An exposed β-strand poses a double chemical problem: a binder has to meet its backbone hydrogen-bonding groups while also fitting the side chains around it. On this NUDIX hydrolase from Hyphomicrobium, those side chains mixed aliphatic and aromatic surfaces with polar glutamines.

Target sequence: MEPLKQYGVLPFVEGPAGKLVLLVSSRGTGRWVIPKGWPKSHLSGRELAAREGFEEAGIGGKVAAEPIGTFDYTKRLHFLAWARCRVEVYLMEVTHQFAQWPEQGTRRQTWIGPEQAADMVKERGLAQILLGLGRKHAVSAPHAL

Starting minibinder, 68 residues: MIYFPPNPETGFMLLLEVDPNDPNKIHAYIWRPDPDGEVFHFKEVKDFTKEELKKFAEENGIDYDKLQ

The two are predicted to dock like this:
């Protein structure tokens, strides 16, 4: 059975010590996650991911044209029903934040380094995406093919 | 890491990161509002000592002590 699809943004700013990423708390469990949501019929996945960044975290910026990766998680729909979900993740370089946004006050936010963020999230796939961002300053030697 | 969210009354939004290699160097990610105060744009990162940051916060109406 194919997992139910979602789209999300992994928000960041560049700094002297590397990227800082933004996590939000989920409203249900209070766990640290990224902004994400269900497909909308009139939006691309990239557009939906950006919209969720605004609705959940009040942010906007430059969203990558292609997903950086995906992660899976199990969502409890109700008492005895579960769904496997797959989130396509779009990197967003945050350029601005609004003073007010739809879910303001209902979710905590934290700005943090990607390696520390990887320790805070429960989903292994999301943690791996975050760890990948923490290694951006490592320089690999060119490879002969 | 300290996050001062968008504040339309002060006109200020700030992220503070202590440099991992120098505890006396603080990277301040500075955001500035549009004239109507509705959107805060990321502008620059400035480095401060703790004393310079306290002075900067006082000059800009930011209560540094309340958000620690």

Structures and outcomes alike were computed, with each swap's effect inferred from the predicted interface rather than measured. Each mutant was made from, and compared with, the working design, meaning the best so far. At the start, the binder's fourth strand and the loop before it formed backbone hydrogen bonds with target Thr95, Gln97 and Ala99.

The first mutant combined Glu17 to Asp, in the binder's second strand, with Val45 to Glu, in the fourth. Glu17 had rested against target Leu20, and Val45 against target Pro16. When these swaps were introduced, predicted binding declined sharply, and the binder could not be placed reliably. Shortening one side chain and charging the other may have spoiled nonpolar contacts, but their effects were not separated.

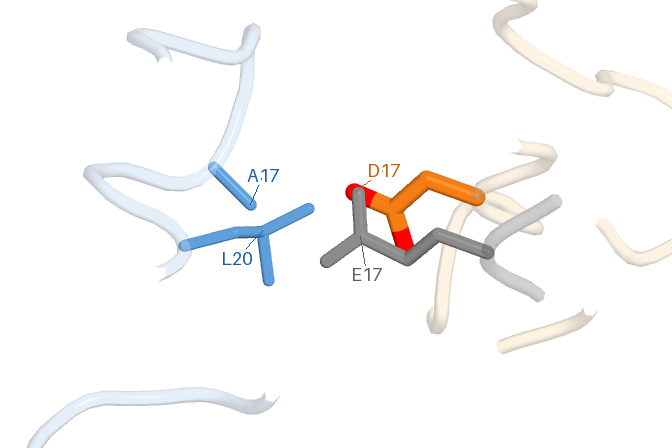
Glu17 to Asp, with the old side chain in gray, the new one in orange, and target Ala17 and Leu20 in blue. Here and below, any dashes link polar atoms that lie close in one sampled model; the text counts only contacts that most of the models share.

His27 to Phe replaced a third-strand ring that lay against target Pro16. The change hurt predicted binding. Phe27 still touched that proline and binder Trp31 gained contact with target Gln97, but binder Tyr3 lost its hydrogen bonds to target Gln97 and Gln109. The larger, nonpolar ring may have shifted how the sheet sat.

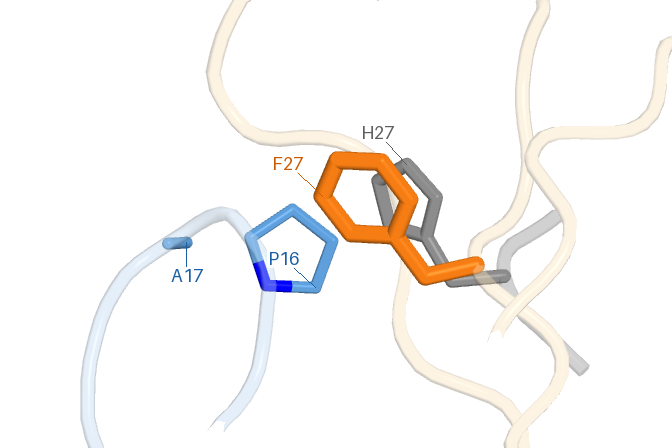
His27 to Phe beside target Pro16 and Ala17.

Met13 to Phe came with Glu38 to Gln. Met13, in the second strand, had touched target Gln97, while the loop residue Glu38 bonded backbone to backbone with target Ala99. Together these swaps disfavored binding in the model. Both contacts survived and binder Trp31 reached target Gln97, but binder Tyr3 lost its hydrogen bonds and binder Pro6 left target Ala99. Crowding by the new ring was plausible, though this pair could not establish it.

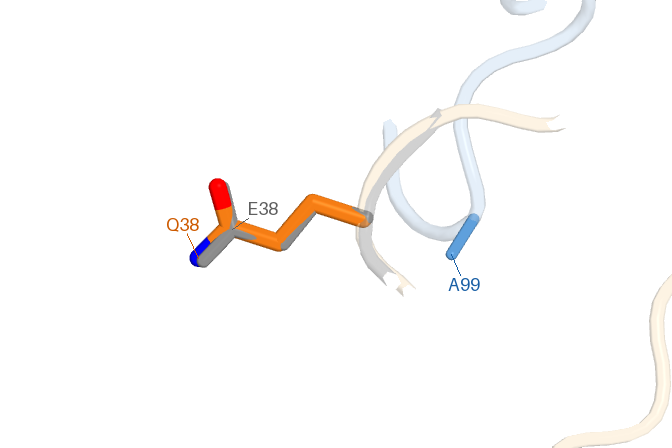
Glu38 to Gln beside target Ala99.

Lys25 to Arg and Lys66 to Ala altered binder loop residues that had no lasting contact with the target. With both introduced, predicted binding held steady, and the swaps were not kept. Neither new residue engaged the target, which probably explained the indifference.

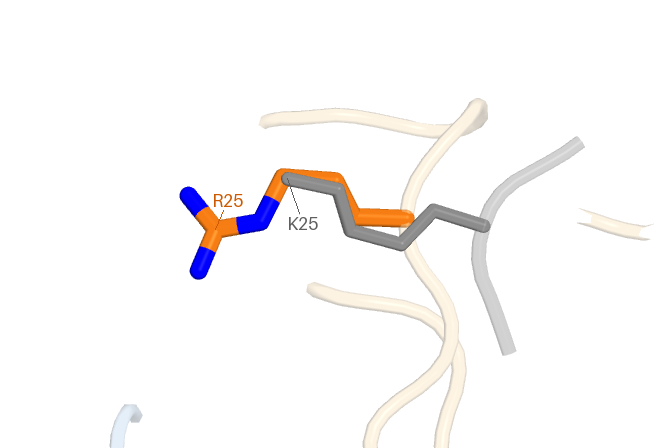
Lys25 to Arg, with no target residue near enough to draw.

Lys66 to Ala was then made alone, at the same loop position off the interface. The change was neutral for predicted binding and was set aside. The alanine also stayed clear of the target, suggesting that the charge here mattered little.

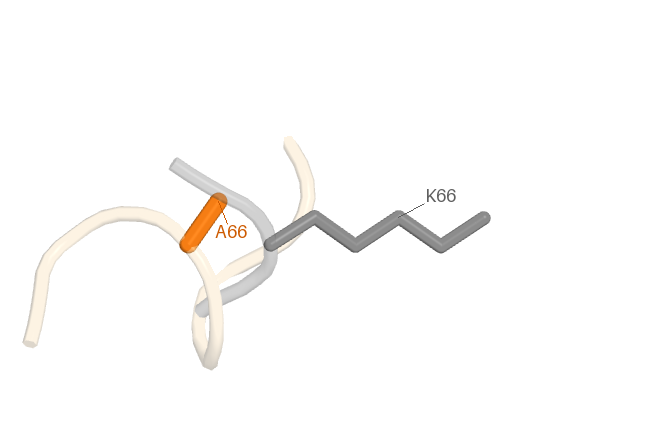
Lys66 to Ala, with no target residue within drawing range.

Val45 to Ile enlarged the fourth-strand side chain that met target Pro16. This swap had a neutral influence on modelled binding, so the starting sequence remained the working design. Ile45 met the same proline, which apparently accepted either branched hydrocarbon.

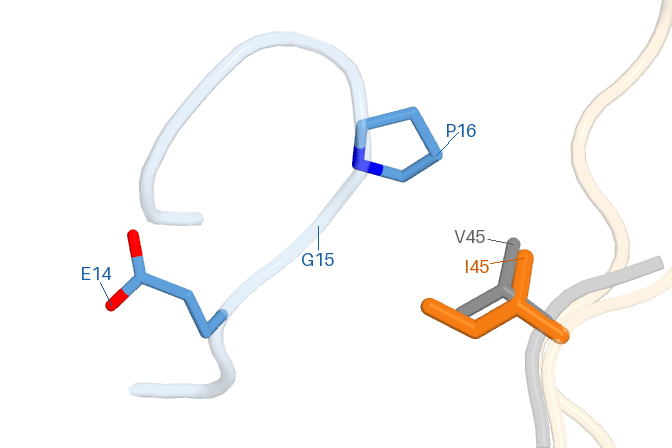
Val45 to Ile beside target Glu14, Gly15 and Pro16.

Phe40 to Leu changed a fourth-strand residue whose backbone paired with target Gln97. When it entered the working design, predicted binding stayed about level, and it was not retained. Leu40 preserved the pairing and touched target Ala99, while binder Phe4 and Trp31 reached target Gln97. Binder Met1, however, left target Leu20 and Trp111, and binder Tyr3 lost its bond to target Gln97. Gains and losses may have cancelled.

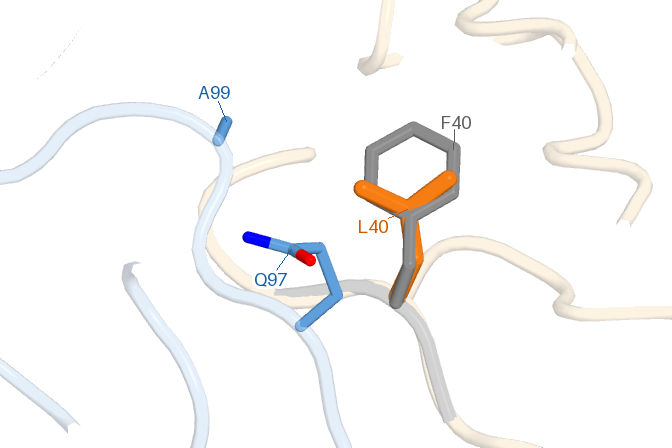
Phe40 to Leu beside target Gln97 and Ala99.

Trp31 to Phe was paired with Val45 to Ile. Trp31, in the third strand, had spanned target Val13, Val94 and His96, and Val45 had touched target Pro16. The double change helped predicted binding, and both swaps entered the working design. Phe31 touched only target His96, while Ile45 kept the proline contact. Since Ile45 alone had been neutral, the gain probably came from Phe31 or from the combination. The reduced contacts did not explain it.

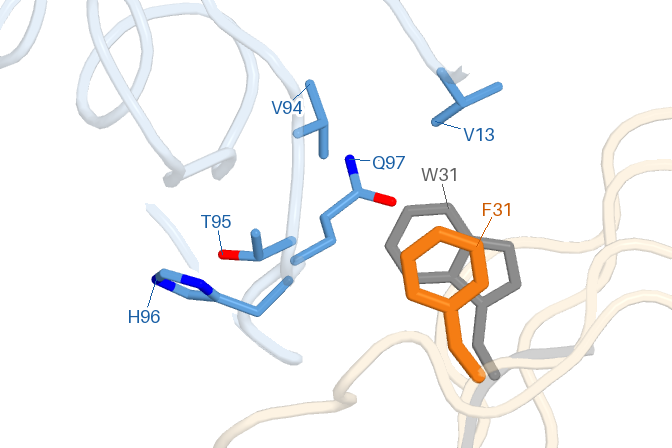
Trp31 to Phe among target Val13, Val94, Thr95, His96 and Gln97.

The next mutant carried Tyr3 to Phe and Phe31 to Ser. Tyr3, in the first strand, had hydrogen-bonded to target Gln97 and Gln109 and leaned on target Gln109 and Trp111; Phe31 had met target His96. These swaps strongly disfavored computed binding, leaving no dependable arrangement of the complex. One removed a hydrogen-bonding hydroxyl and the other an aromatic surface, and either loss, or both, could have been responsible.

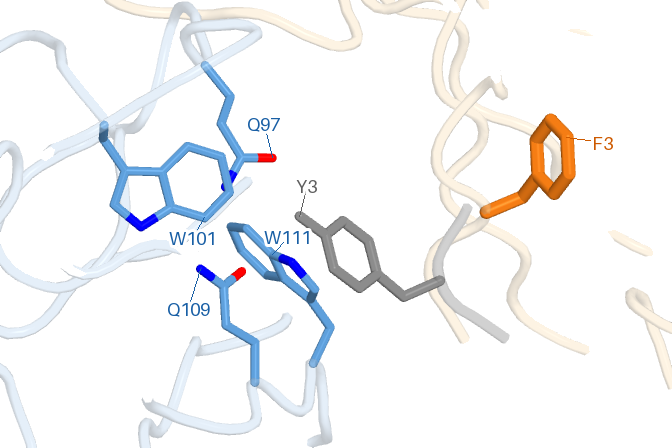
Tyr3 to Phe, laid onto the earlier design's pose, near target Gln97, Trp101, Gln109 and Trp111.

Pro6 to Val altered a binder loop residue nestled against target Gln97, Phe98 and Ala99. When it was introduced, predicted binding declined. Val6 made no persistent contact, binder Met1 left target Leu20 and Trp111, and binder Tyr3 lost its bond to target Gln97, although binder Phe40 gained target Ala99. Proline's ring restricts the backbone, and had probably held this loop in a shape that fitted the target.

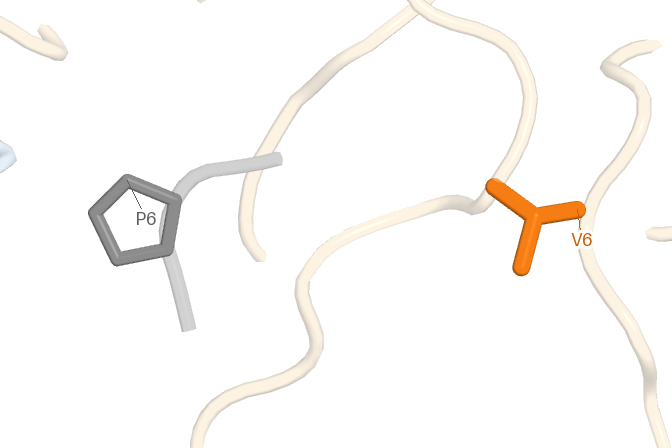
Pro6 to Val, with the old binder laid onto the new pose and no target residue near enough to draw.

Glu17 to Asn came with Val39 to Glu. Glu17 had touched target Leu20, and Val39, in the fourth strand, had sat against target His96 and Phe98. The changes hurt predicted binding badly, and no trustworthy pose emerged. A carboxylate would be a poor replacement for valine against those rings. However, both mutants that shortened Glu17 fared very poorly, so its loss could also have contributed.

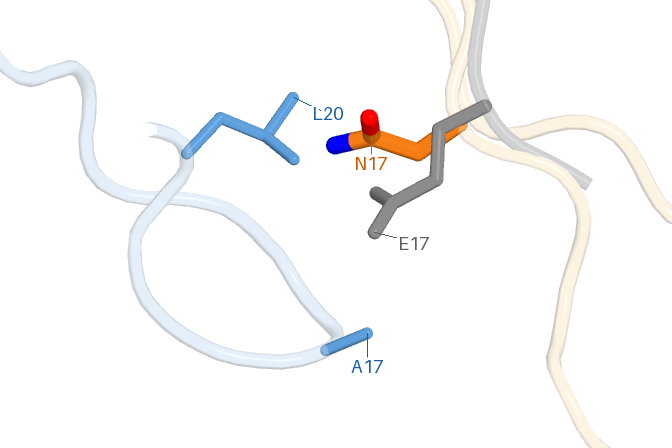
Glu17 to Asn, laid onto the earlier design's pose, near target Ala17 and Leu20.

Phe4 to Tyr added a hydroxyl to a first-strand residue with no consistent target contact. The swap favored binding in the model and was carried into the working design. Tyr4 made no consistent contact either, so the contacts offered no explanation. An indirect effect on the binder's own sheet was possible.

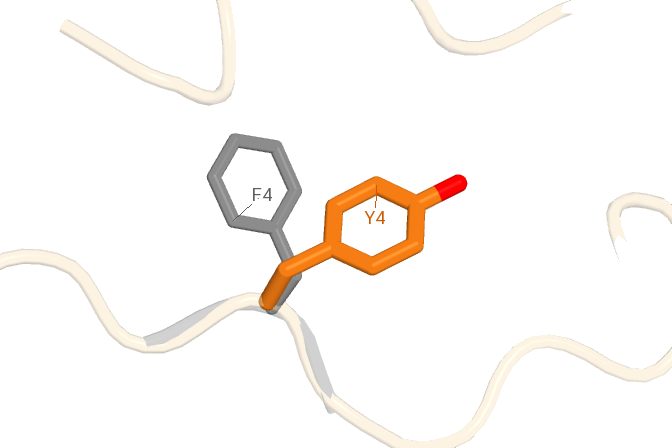
Phe4 to Tyr, with no target residue close enough to show.

Phe31 to Trp and Ile45 to Val restored two starting residues, replacing side chains that touched target His96 and Pro16, respectively. When they were introduced, predicted binding held steady, so the working design kept Phe31 and Ile45. Trp31 spread over target Val13, Val94, Thr95 and His96, and Val45 met the proline. Broader contact brought no advantage, and the earlier benefit of the Phe31 and Ile45 pair seemed to depend on the surrounding sequence, which now included Tyr4.

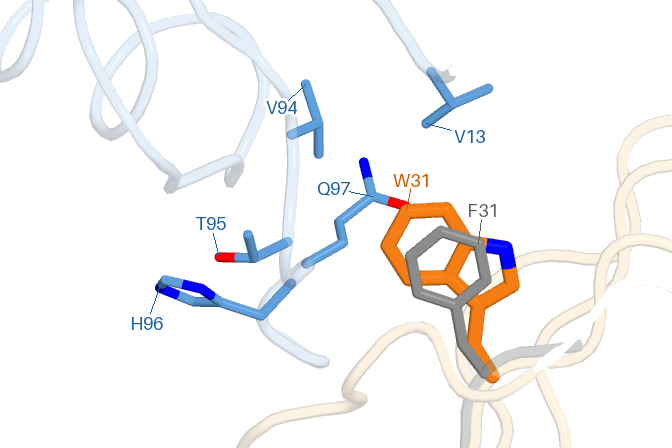
Phe31 to Trp among target Val13, Val94, Thr95, His96 and Gln97.

Met13 to Phe was now made alone, replacing the flexible side chain beside target Gln97. The change hurt modelled binding. Phe13 kept that contact and binder Phe42 settled against target Thr95, but binder Tyr3 lost its bond to target Gln97 and its packing against target Gln109. Both mutants containing Phe13 had thus disturbed Tyr3, suggesting that a rigid ring fitted this spot less well than methionine.

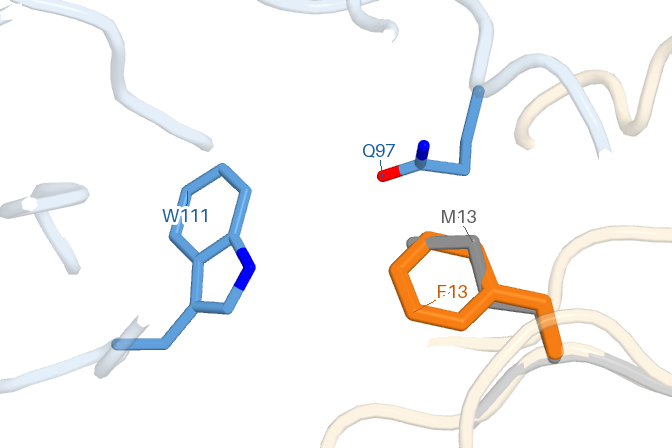
Met13 to Phe beside target Gln97 and Trp111.

Phe42 to Tyr added a hydroxyl to the fourth-strand residue whose backbone paired with target Thr95. This swap strongly disfavored predicted binding. Tyr42 kept the pairing, touched target Val13 and Thr95, and hydrogen-bonded to the backbone of target Glu14. Meanwhile, binder Tyr3 lost its bond to target Gln97 and its packing against target Gln109. Accommodating the hydroxyl may have displaced the binder, though the contacts did not account for so large a decline.

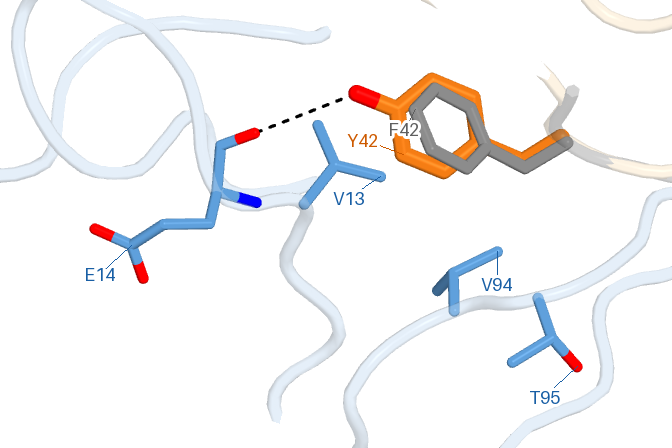
Phe42 to Tyr among target Val13, Glu14, Val94 and Thr95.

Leu15 to Glu replaced a second-strand side chain lying against target Trp111. When it was introduced, predicted binding fell steeply, and the model found no convincing placement. The likely reason was the cost of stripping water from a carboxylate where leucine had supplied a nonpolar partner for the indole ring.

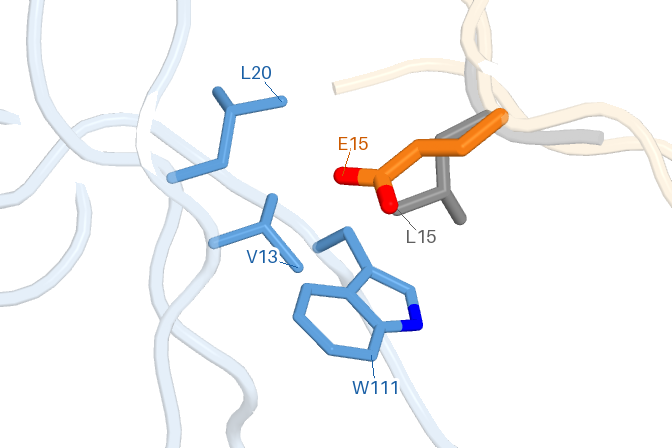
Leu15 to Glu, laid onto the earlier design's pose, near target Val13, Leu20 and Trp111.

The best design overall carried Phe4 to Tyr, Trp31 to Phe and Val45 to Ile. Its interface was modelled with confidence, and its predicted binding was far better than that of the start.

Final sequence: MIYYPPNPETGFMLLLEVDPNDPNKIHAYIFRPDPDGEVFHFKEIKDFTKEELKKFAEENGIDYDKLQ

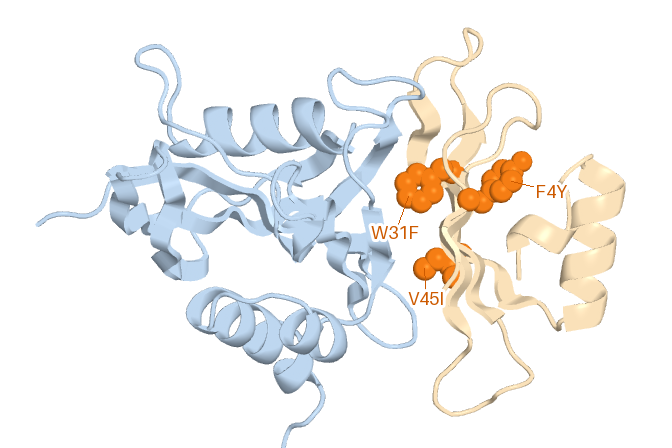
The final complex, with the target in pale blue, the binder in pale orange, and side chains that differ from the start as orange spheres.

Taken together, the predictions favored a binder that paired the backbones of residues 38, 40 and 42 with target Ala99, Gln97 and Thr95, and surrounded that pairing with largely nonpolar contacts. Single swaps supported binder Leu15 against target Trp111, a rigid Pro6 against target Gln97 to Ala99, a flexible Met13 beside target Gln97, His27 against target Pro16, and a hydroxyl-free Phe42. Tyr was preferred to Phe at binder position 4, despite making no lasting contact. Binder position 31 accepted Phe or Trp, position 40 Phe or Leu, and position 45 Val or Ile. The case for keeping binder Tyr3, Glu17 and Val39 was less direct, because they were changed only in double mutants.

The predictions argued against a carboxylate at binder position 15, and less certainly at 39 and 45. They also disfavored Phe at 13 or 27, Val at 6 and Tyr at 42, where even an added hydrogen bond to the target came with a much poorer design.